# A minibinder for a GyrI-like domain-containing protein

The target is a GyrI-like domain-containing protein from a Verrucomicrobiae bacterium.

Target sequence: MLSPLTIETVPAQPAAVIRLTISRDEIQETMCPAISELMEAVTSQGIGPVGPLYSYHFRIFPEGFDFEAGVPVSSPVQPVGRVQAGELPAATAIRTVYTGPFEGLEAAWKAFKGLVDEAGHSLTGTVWEAYLTDPNQEPDSSKYQTQLNCTIA

Starting binder sequence: NYLYEYYKLLGRLSKANAPRVLRKEKNPRKKRRLARILREMIELIDRVVELTAEGDRESLELALYYFRRFNRALKRYQRVKRQ

Predicted structure:
Amino acid sequence: MLSPLTIETVPAQPAAVIRLTISRDEIQETMCPAISELMEAVTSQGIGPVGPLYSYHFRIFPEGFDFEAGVPVSSPVQPVGRVQAGELPAATAIRTVYTGPFEGLEAAWKAFKGLVDEAGHSLTGTVWEAYLTDPNQEPDSSKYQTQLNCTIA
Amino acid sequence: NYLYEYYKLLGRLSKANAPRVLRKEKNPRKKRRLARILREMIELIDRVVELTAEGDRESLELALYYFRRFNRALKRYQRVKRQ
Repeated sequence: MLSPLTIETVPAQPAAVIRLTISRDEIQETMCPAISELMEAVTSQGIGPVGPLYSYHFRIFPEGFDFEAGVPVSSPVQPVGRVQAGELPAATAIRTVYTGPFEGLEAAWKAFKGLVDEAGHSLTGTVWEAYLTDPNQEPDSSKYQTQLNCTIA
Repeated sequence: NYLYEYYKLLGRLSKANAPRVLRKEKNPRKKRRLARILREMIELIDRVVELTAEGDRESLELALYYFRRFNRALKRYQRVKRQ
């Protein structure tokens, strides 16, 4: 389920990032270590987190993904291990909130990109997901909320 | 509170991953080692979530202590998994 589309211009957001190139079936095994390493760096340096976890995609292909997992921070992280200083770039983005399980994200992206195309916006090809926090913390995965973002020209 | 939500996410991922990993592992000695480490990780991250929910300064400092222990256990898990 997708919320109504909105367009927002957002500034660059400094982040601690890890670059990942993985197959589709590796995501769960890979994400926990990546998030843990990011959180260790961010908390030990006292710089965040100051926003939701995100995945910023450089390439999506049938077998997998090439993306950065990122934790927003208040100042640049000092690099450690795989963790590098980076950013969620400034953008004008069309966005929606998908409500549903992570298994439904691929179909949600397909539907979202179709709606963006119907609205007549020029897609640049850059996309990212932000995994929204819910203060009620829902155990039912059908109620997870993921913000989907397409950069527009 | 983003800190609390990140720790809860790590807990959910660890709990979802543990049975999948153990179901796939056929070597009984390695399976037992992985099970012990995964149980330790889950116990540690649950403690981190509880302490972060309390939210006072002393609880948050203790949460960081348990989170570092969670990270060390996760590194042991990865090392054993690769063997």

Every structure and outcome here comes from computational prediction, and none has been confirmed by experiment.

## The contact faces of binder helices 1 and 3

Q: What happens when the binder takes the substitutions Y2->T, Y6->V and L74->F?

A: The candidate ranks far lower than the starting design, our first baseline. Binder Y6 lies against target M39, P49, P52, L53 and V71 and hydrogen-bonds to the backbone of G51 and L53. Valine keeps only M39 and P49, and has no hydroxyl to offer. Threonine at position 2 bonds to the target's P49 backbone but covers less of that loop, while phenylalanine at 74 adds target S36. Losing the tyrosines is a plausible cause, though no substitution is tested alone.

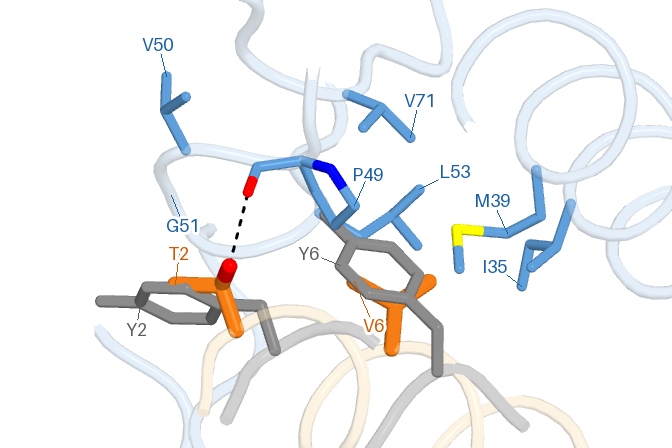
Y6->V and Y2->T near target M39, P49, G51 and L53, with old side chains gray, new ones orange and target residues blue. Each close-up shows one of several predicted models, with close polar atoms joined by dashes; the text follows the consensus of the predictions, so the two can differ.

Q: How does R12->F fare with L13->N and L74->F?

A: Predicted binding is far weaker, and the binder finds no reliable position on the target. In the baseline, binder L13 and L74 both rest on target C32, while R12 only grazes target Y144. Asparagine may be too polar for the cysteine patch, but there are no new contacts to check.

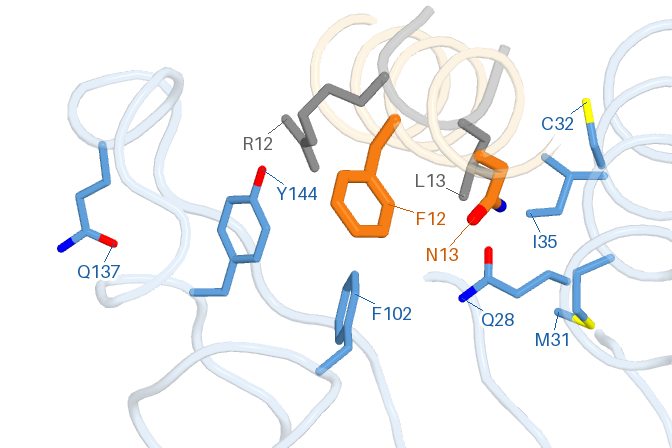
R12->F and L13->N near target M31, C32 and Y144.

Q: What does L10->V do alone?

A: It ranks lower. Leucine, in helix 1, spans target C32, I35 and S36, whereas valine reaches only I35. The shorter side chain probably leaves this stretch of target helix less well covered.

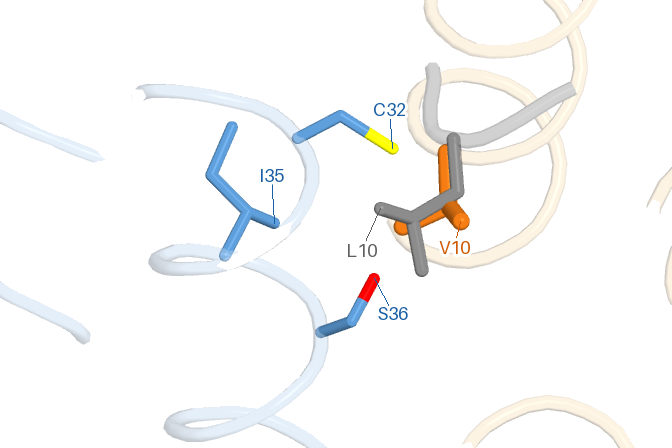
L10->V beside target C32, I35 and S36.

Q: And F67->S, in helix 3?

A: This substitution is predicted to weaken binding. The phenylalanine ring leans on target M39 and E40, while serine makes no lasting contact. Farther along, binder Y77 and K81 lose their bonds to target E29. The ring seems to supply nonpolar surface that helps seat the helix.

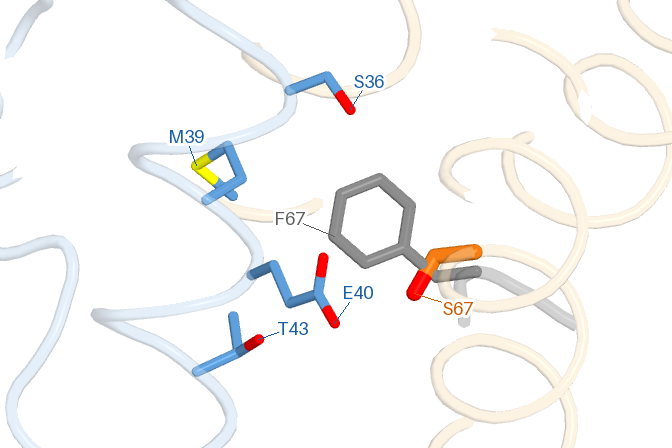
F67->S beside target S36, M39, E40 and T43.

Q: What follows from R68->H, F70->K and K81->R?

A: The candidate comes out far behind in the prediction, with no dependable binding geometry. Binder R68 and F70 only brush the target, and K81 forms a salt bridge with target E29. Arginine preserves that charge, so suspicion falls more on burying a lysine at 70, although the old contacts cannot settle it.

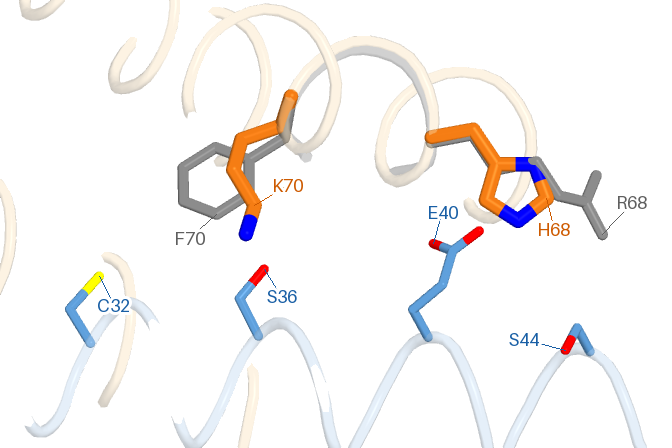
F70->K and R68->H laid onto the earlier design's pose, near target C32, S36 and E40.

## Around the target's I35 and M39

Q: What about L10->I?

A: The modelled interface improves, and this candidate becomes the baseline. Isoleucine keeps target I35 and trades C32 and S36 for M39. Elsewhere, binder K24 gains a salt bridge to target E29, while binder N71 and Y77 lose hydrogen bonds to target S36 and E29. Valine shares isoleucine's branching but does not reach M39, so the fit likely depends on both shape and length.

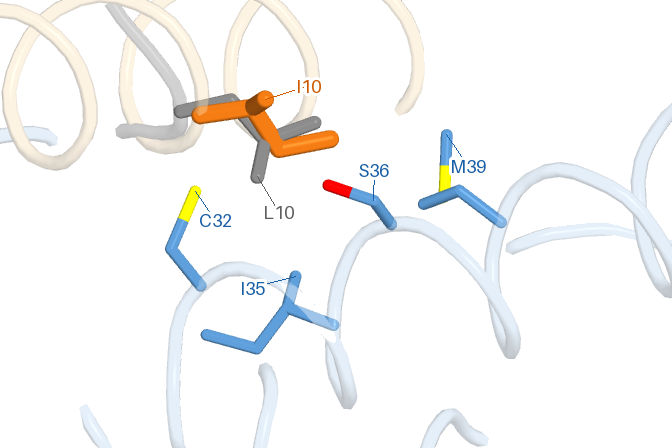
L10->I beside target C32, I35, S36 and M39.

Q: How do L3->H, Y4->F, E5->L and R20->A work together?

A: Predicted binding is much weaker. Histidine gains a hydrogen bond to the backbone of target G48, and position 4 stays clear of the target. Leucine at 5 removes a like-charge encounter with target D134 and rests on T133, while alanine at 20 gives up target Q28. Several of these shifts look helpful, so the contacts do not explain so large a drop.

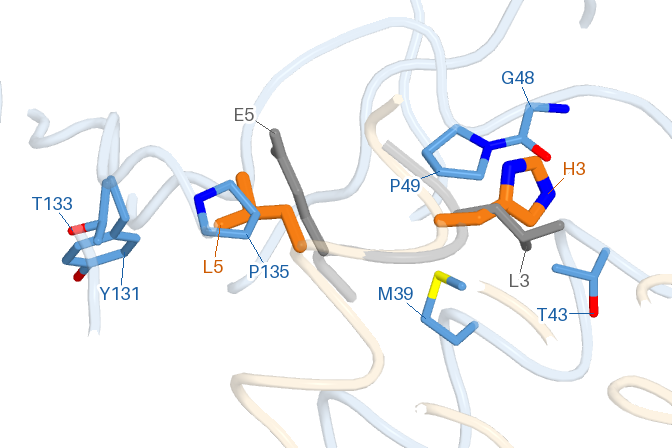
L3->H and E5->L near target G48, P49, T133 and P135.

Q: What if L3->E and K31->R accompany I10->L?

A: The candidate ranks lower. Leucine returns to target C32, I35 and S36 and lets go of M39. Glutamate at 3 touches target T43 and P49, and position 31, in helix 2, remains away from the target. The result fits a preference for isoleucine at 10, though the glutamate may contribute.

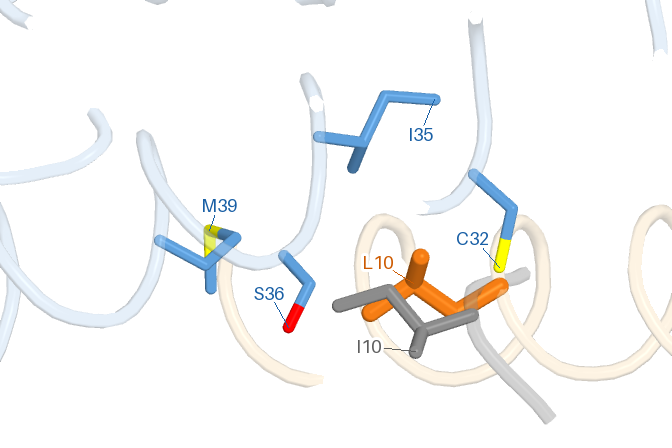
I10->L beside target C32, I35, S36 and M39.

Q: Where do L3->P, L9->F, I10->K and L74->Y leave the design?

A: It falls far behind in the prediction and has no trustworthy placement. Lysine puts a charge where isoleucine meets the nonpolar target residues I35 and M39, and proline can disturb a helix. The new rings could also crowd target I35 and P33. Any of these might be responsible.

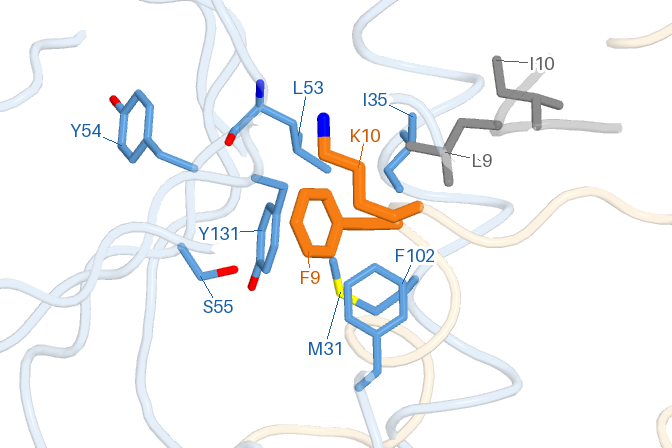
I10->K and L9->F laid onto the earlier design's pose, near target M31, I35 and L53.

Q: What is the effect of L3->M, Y4->E and N71->V?

A: Predicted binding is stronger, and all three enter the baseline. Methionine settles on target P49, which leucine only skims. Valine at 71 stays against target E40 without asparagine's hydrogen bond, and position 4 has no steady contact either way. Closer nonpolar packing may be the gain, but the credit belongs to the group.

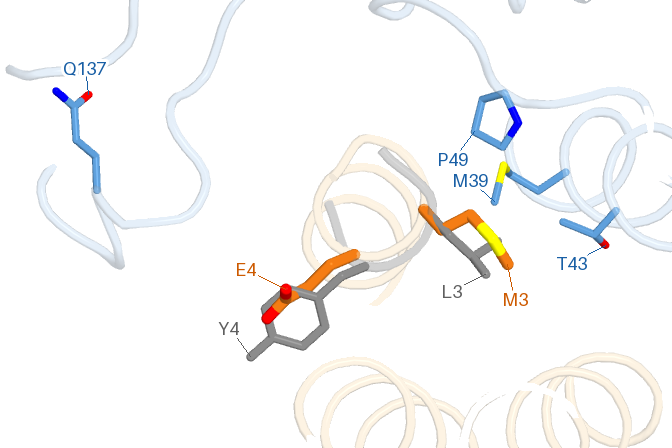
L3->M and Y4->E near target M39, T43 and P49.

Q: How does the binder respond to M3->R, L9->F, A16->D and F67->K?

A: The modelled interface deteriorates sharply, leaving no credible complex. Charged residues replace the methionine on target P49 and the ring on target S36, M39 and E40. Positions 9 and 16 have little contact to lose. Given the serine result, removing binder F67 is a reasonable suspect.

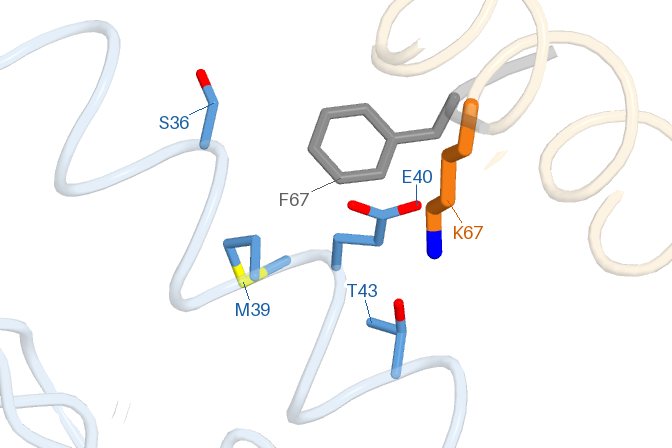
F67->K laid onto the earlier design's pose, beside target S36, M39, E40 and T43.

Q: And to Y7->M, I10->F, R20->L and F67->T?

A: This candidate ranks far lower, and its position on the target is uncertain. Binder Y7, I10 and F67 all touch target M39, so much of the packing around that methionine changes at once. Leucine at 20 also cannot make arginine's hydrogen bond to target Q28. The separate costs are unknown.

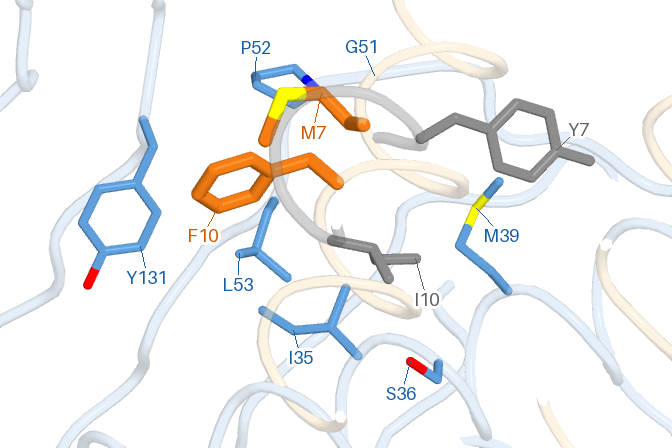
I10->F and Y7->M laid onto the earlier design's pose, near target I35, S36 and M39.

## Along binder helix 1, from target E29 to the P49 loop

Q: Does the single extra methylene of N17->Q matter?

A: Yes, it is predicted to weaken binding. Asparagine sits against target E29, whereas glutamine only brushes target Q28, E29 and C32. Both are amides, which suggests that the shorter one simply fits this space better.

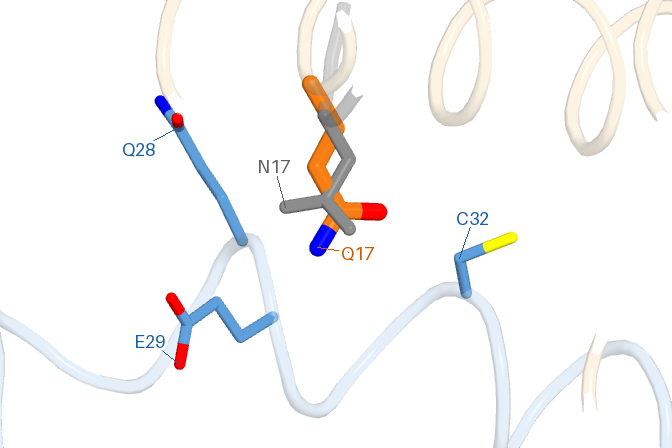
N17->Q beside target Q28, E29 and C32.

Q: What comes of Y6->A, L13->R, L64->Y and F67->L?

A: Predicted binding is far weaker, with no convincing docked arrangement. Alanine can neither fill the tyrosine's site nor bond to target G51 and L53 in the same way. The other substitutions bring a charge toward target C32, more bulk toward T43 and a smaller side chain toward M39, so the loss may have several sources.

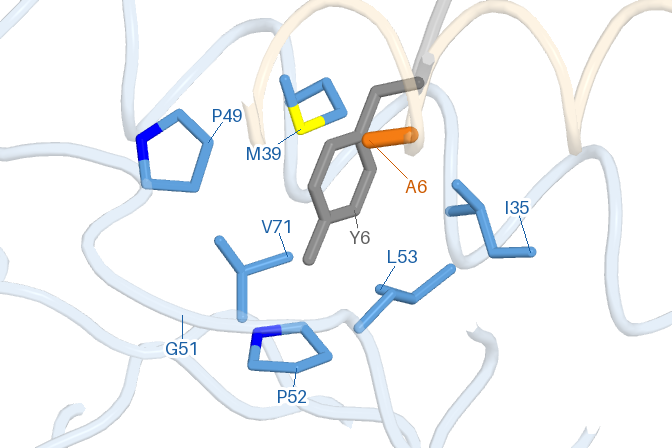
Y6->A among target M39, P49, G51, L53 and V71.

Q: Suppose the substitutions are Y6->S, I10->Q, A16->N and Q78->S?

A: The design ranks far lower and cannot be placed with confidence. Serine at 6 has a hydroxyl, but probably lacks the reach to deliver it to the target backbone. Glutamine makes the contact with target I35 and M39 polar. Binder A16 and Q78 are peripheral in this baseline and seem less likely causes.

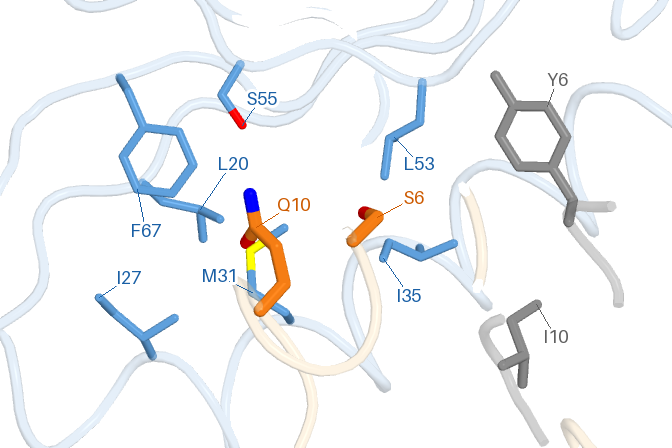
Y6->S and I10->Q laid onto the earlier design's pose, near target M31, I35 and L53.

Q: What do E5->Q, Y6->F, R20->N and F70->N produce?

A: The candidate comes out well behind in the prediction, again without a reliable complex. Phenylalanine keeps the ring at 6 but lacks the hydroxyl for bonding to the target backbone. Every replacement of Y6 so far belongs to a much lower-ranked candidate, suggesting that ring and hydroxyl both count. Yet none is isolated, and here the residues facing target P135, Q28 and S36 change too.

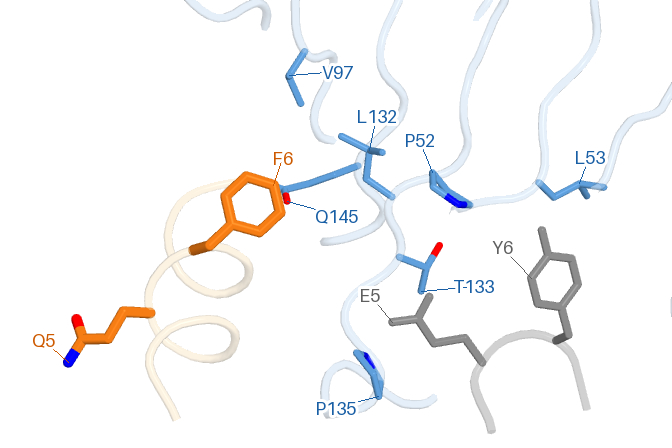
Y6->F and E5->Q laid onto the earlier design's pose, near target P52, L53 and P135.

Q: How about N1->L, Y2->S, R12->Q and L13->S?

A: The modelled interface deteriorates greatly, and no clear binding mode remains. Binder Y2 covers the target loop from P49 to P52, and L13 covers target C32, while N1 and R12 touch little or nothing. Two small polar serines probably cannot replace that packing.

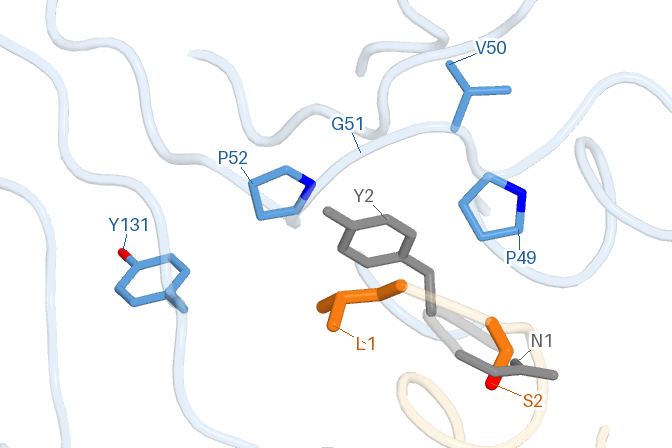
Y2->S and N1->L near target P49, V50, G51 and P52.

## The rim at target G48, E40 and D134

Q: What happens with M3->H, E5->Q, I42->T and K75->R?

A: The candidate ranks higher and becomes the baseline. Histidine keeps target P49, adds M39 and hydrogen-bonds to the G48 backbone. Neutral glutamine lies against target D134, which would repel a glutamate, and arginine at 75 forms a salt bridge with target E40. Position 42 makes no contact, and binder R20 loses its bond to target Q28. The new polar pairings plausibly help, but H3 and Q5 each also appear in a far lower-ranked candidate, so neither guarantees a gain.

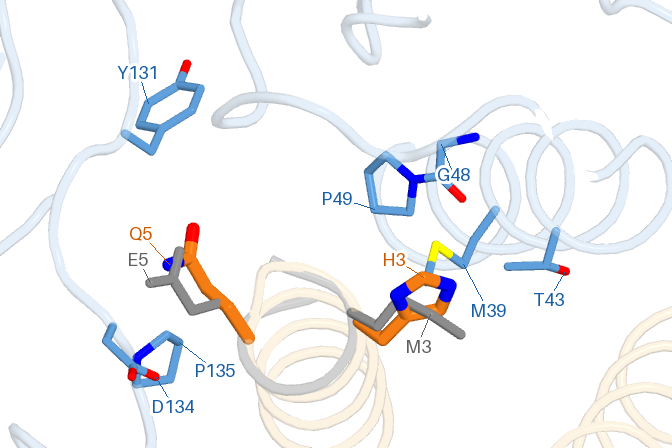
M3->H and E5->Q near target M39, G48, P49 and D134.

Q: What do Q5->R, K8->R and K81->R change?

A: Predicted binding is about the same, and the baseline stays. Arginine at 5 remains on target D134 and bonds to the L132 backbone. Position 8 gains a backbone hydrogen bond with target N136 but leaves P135, and 81 keeps its salt bridge to target E29. Bonds at the rim may add little because water competes for them.

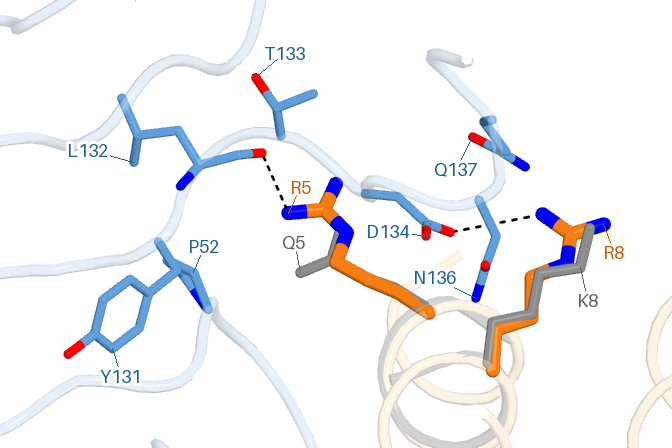
Q5->R and K8->R near target L132, D134 and N136.

## The whole interface

The best design overall is the one formed by M3->H, E5->Q, I42->T and K75->R, which also carries L10->I, Y4->E and N71->V. It ranks far higher than the starting design, and its interface is predicted with confidence.

Final binder sequence: NYHEQYYKLIGRLSKANAPRVLRKEKNPRKKRRLARILREMTELIDRVVELTAEGDRESLELALYYFRRFVRALRRYQRVKRQ

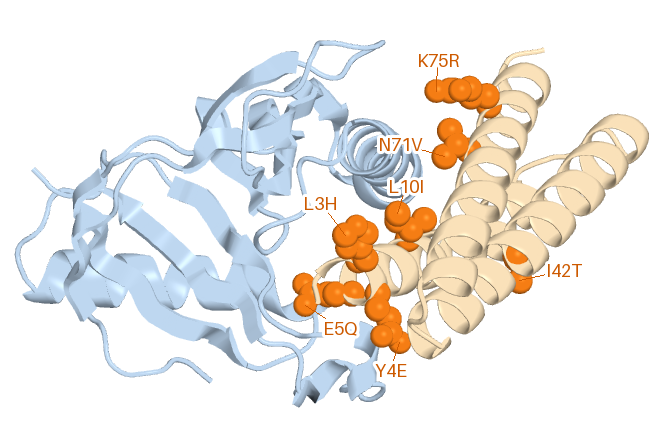
The final complex, with the target pale blue, the binder pale orange and side chains that differ from the start as orange spheres.

The predictions favor a largely nonpolar centre around target I35 and M39. Single substitutions support isoleucine over leucine or valine at binder position 10, phenylalanine over serine at 67, and asparagine over glutamine at 17. Grouped substitutions point to keeping Y2 on the P49 loop, Y6 with its bonds to the target's G51 and L53 backbone, Y7 on target M39, and L13 on target M31 and C32.

Around that centre, the favored design places H3 by the target's G48 backbone, neutral Q5 by target D134, and positive side chains at 75 and 81 opposite target E40 and E29. The predictions argue against shrinking the aromatic anchors or putting polar or charged residues at 10, 13 and 67, and they show no clear reward for further arginines at the rim.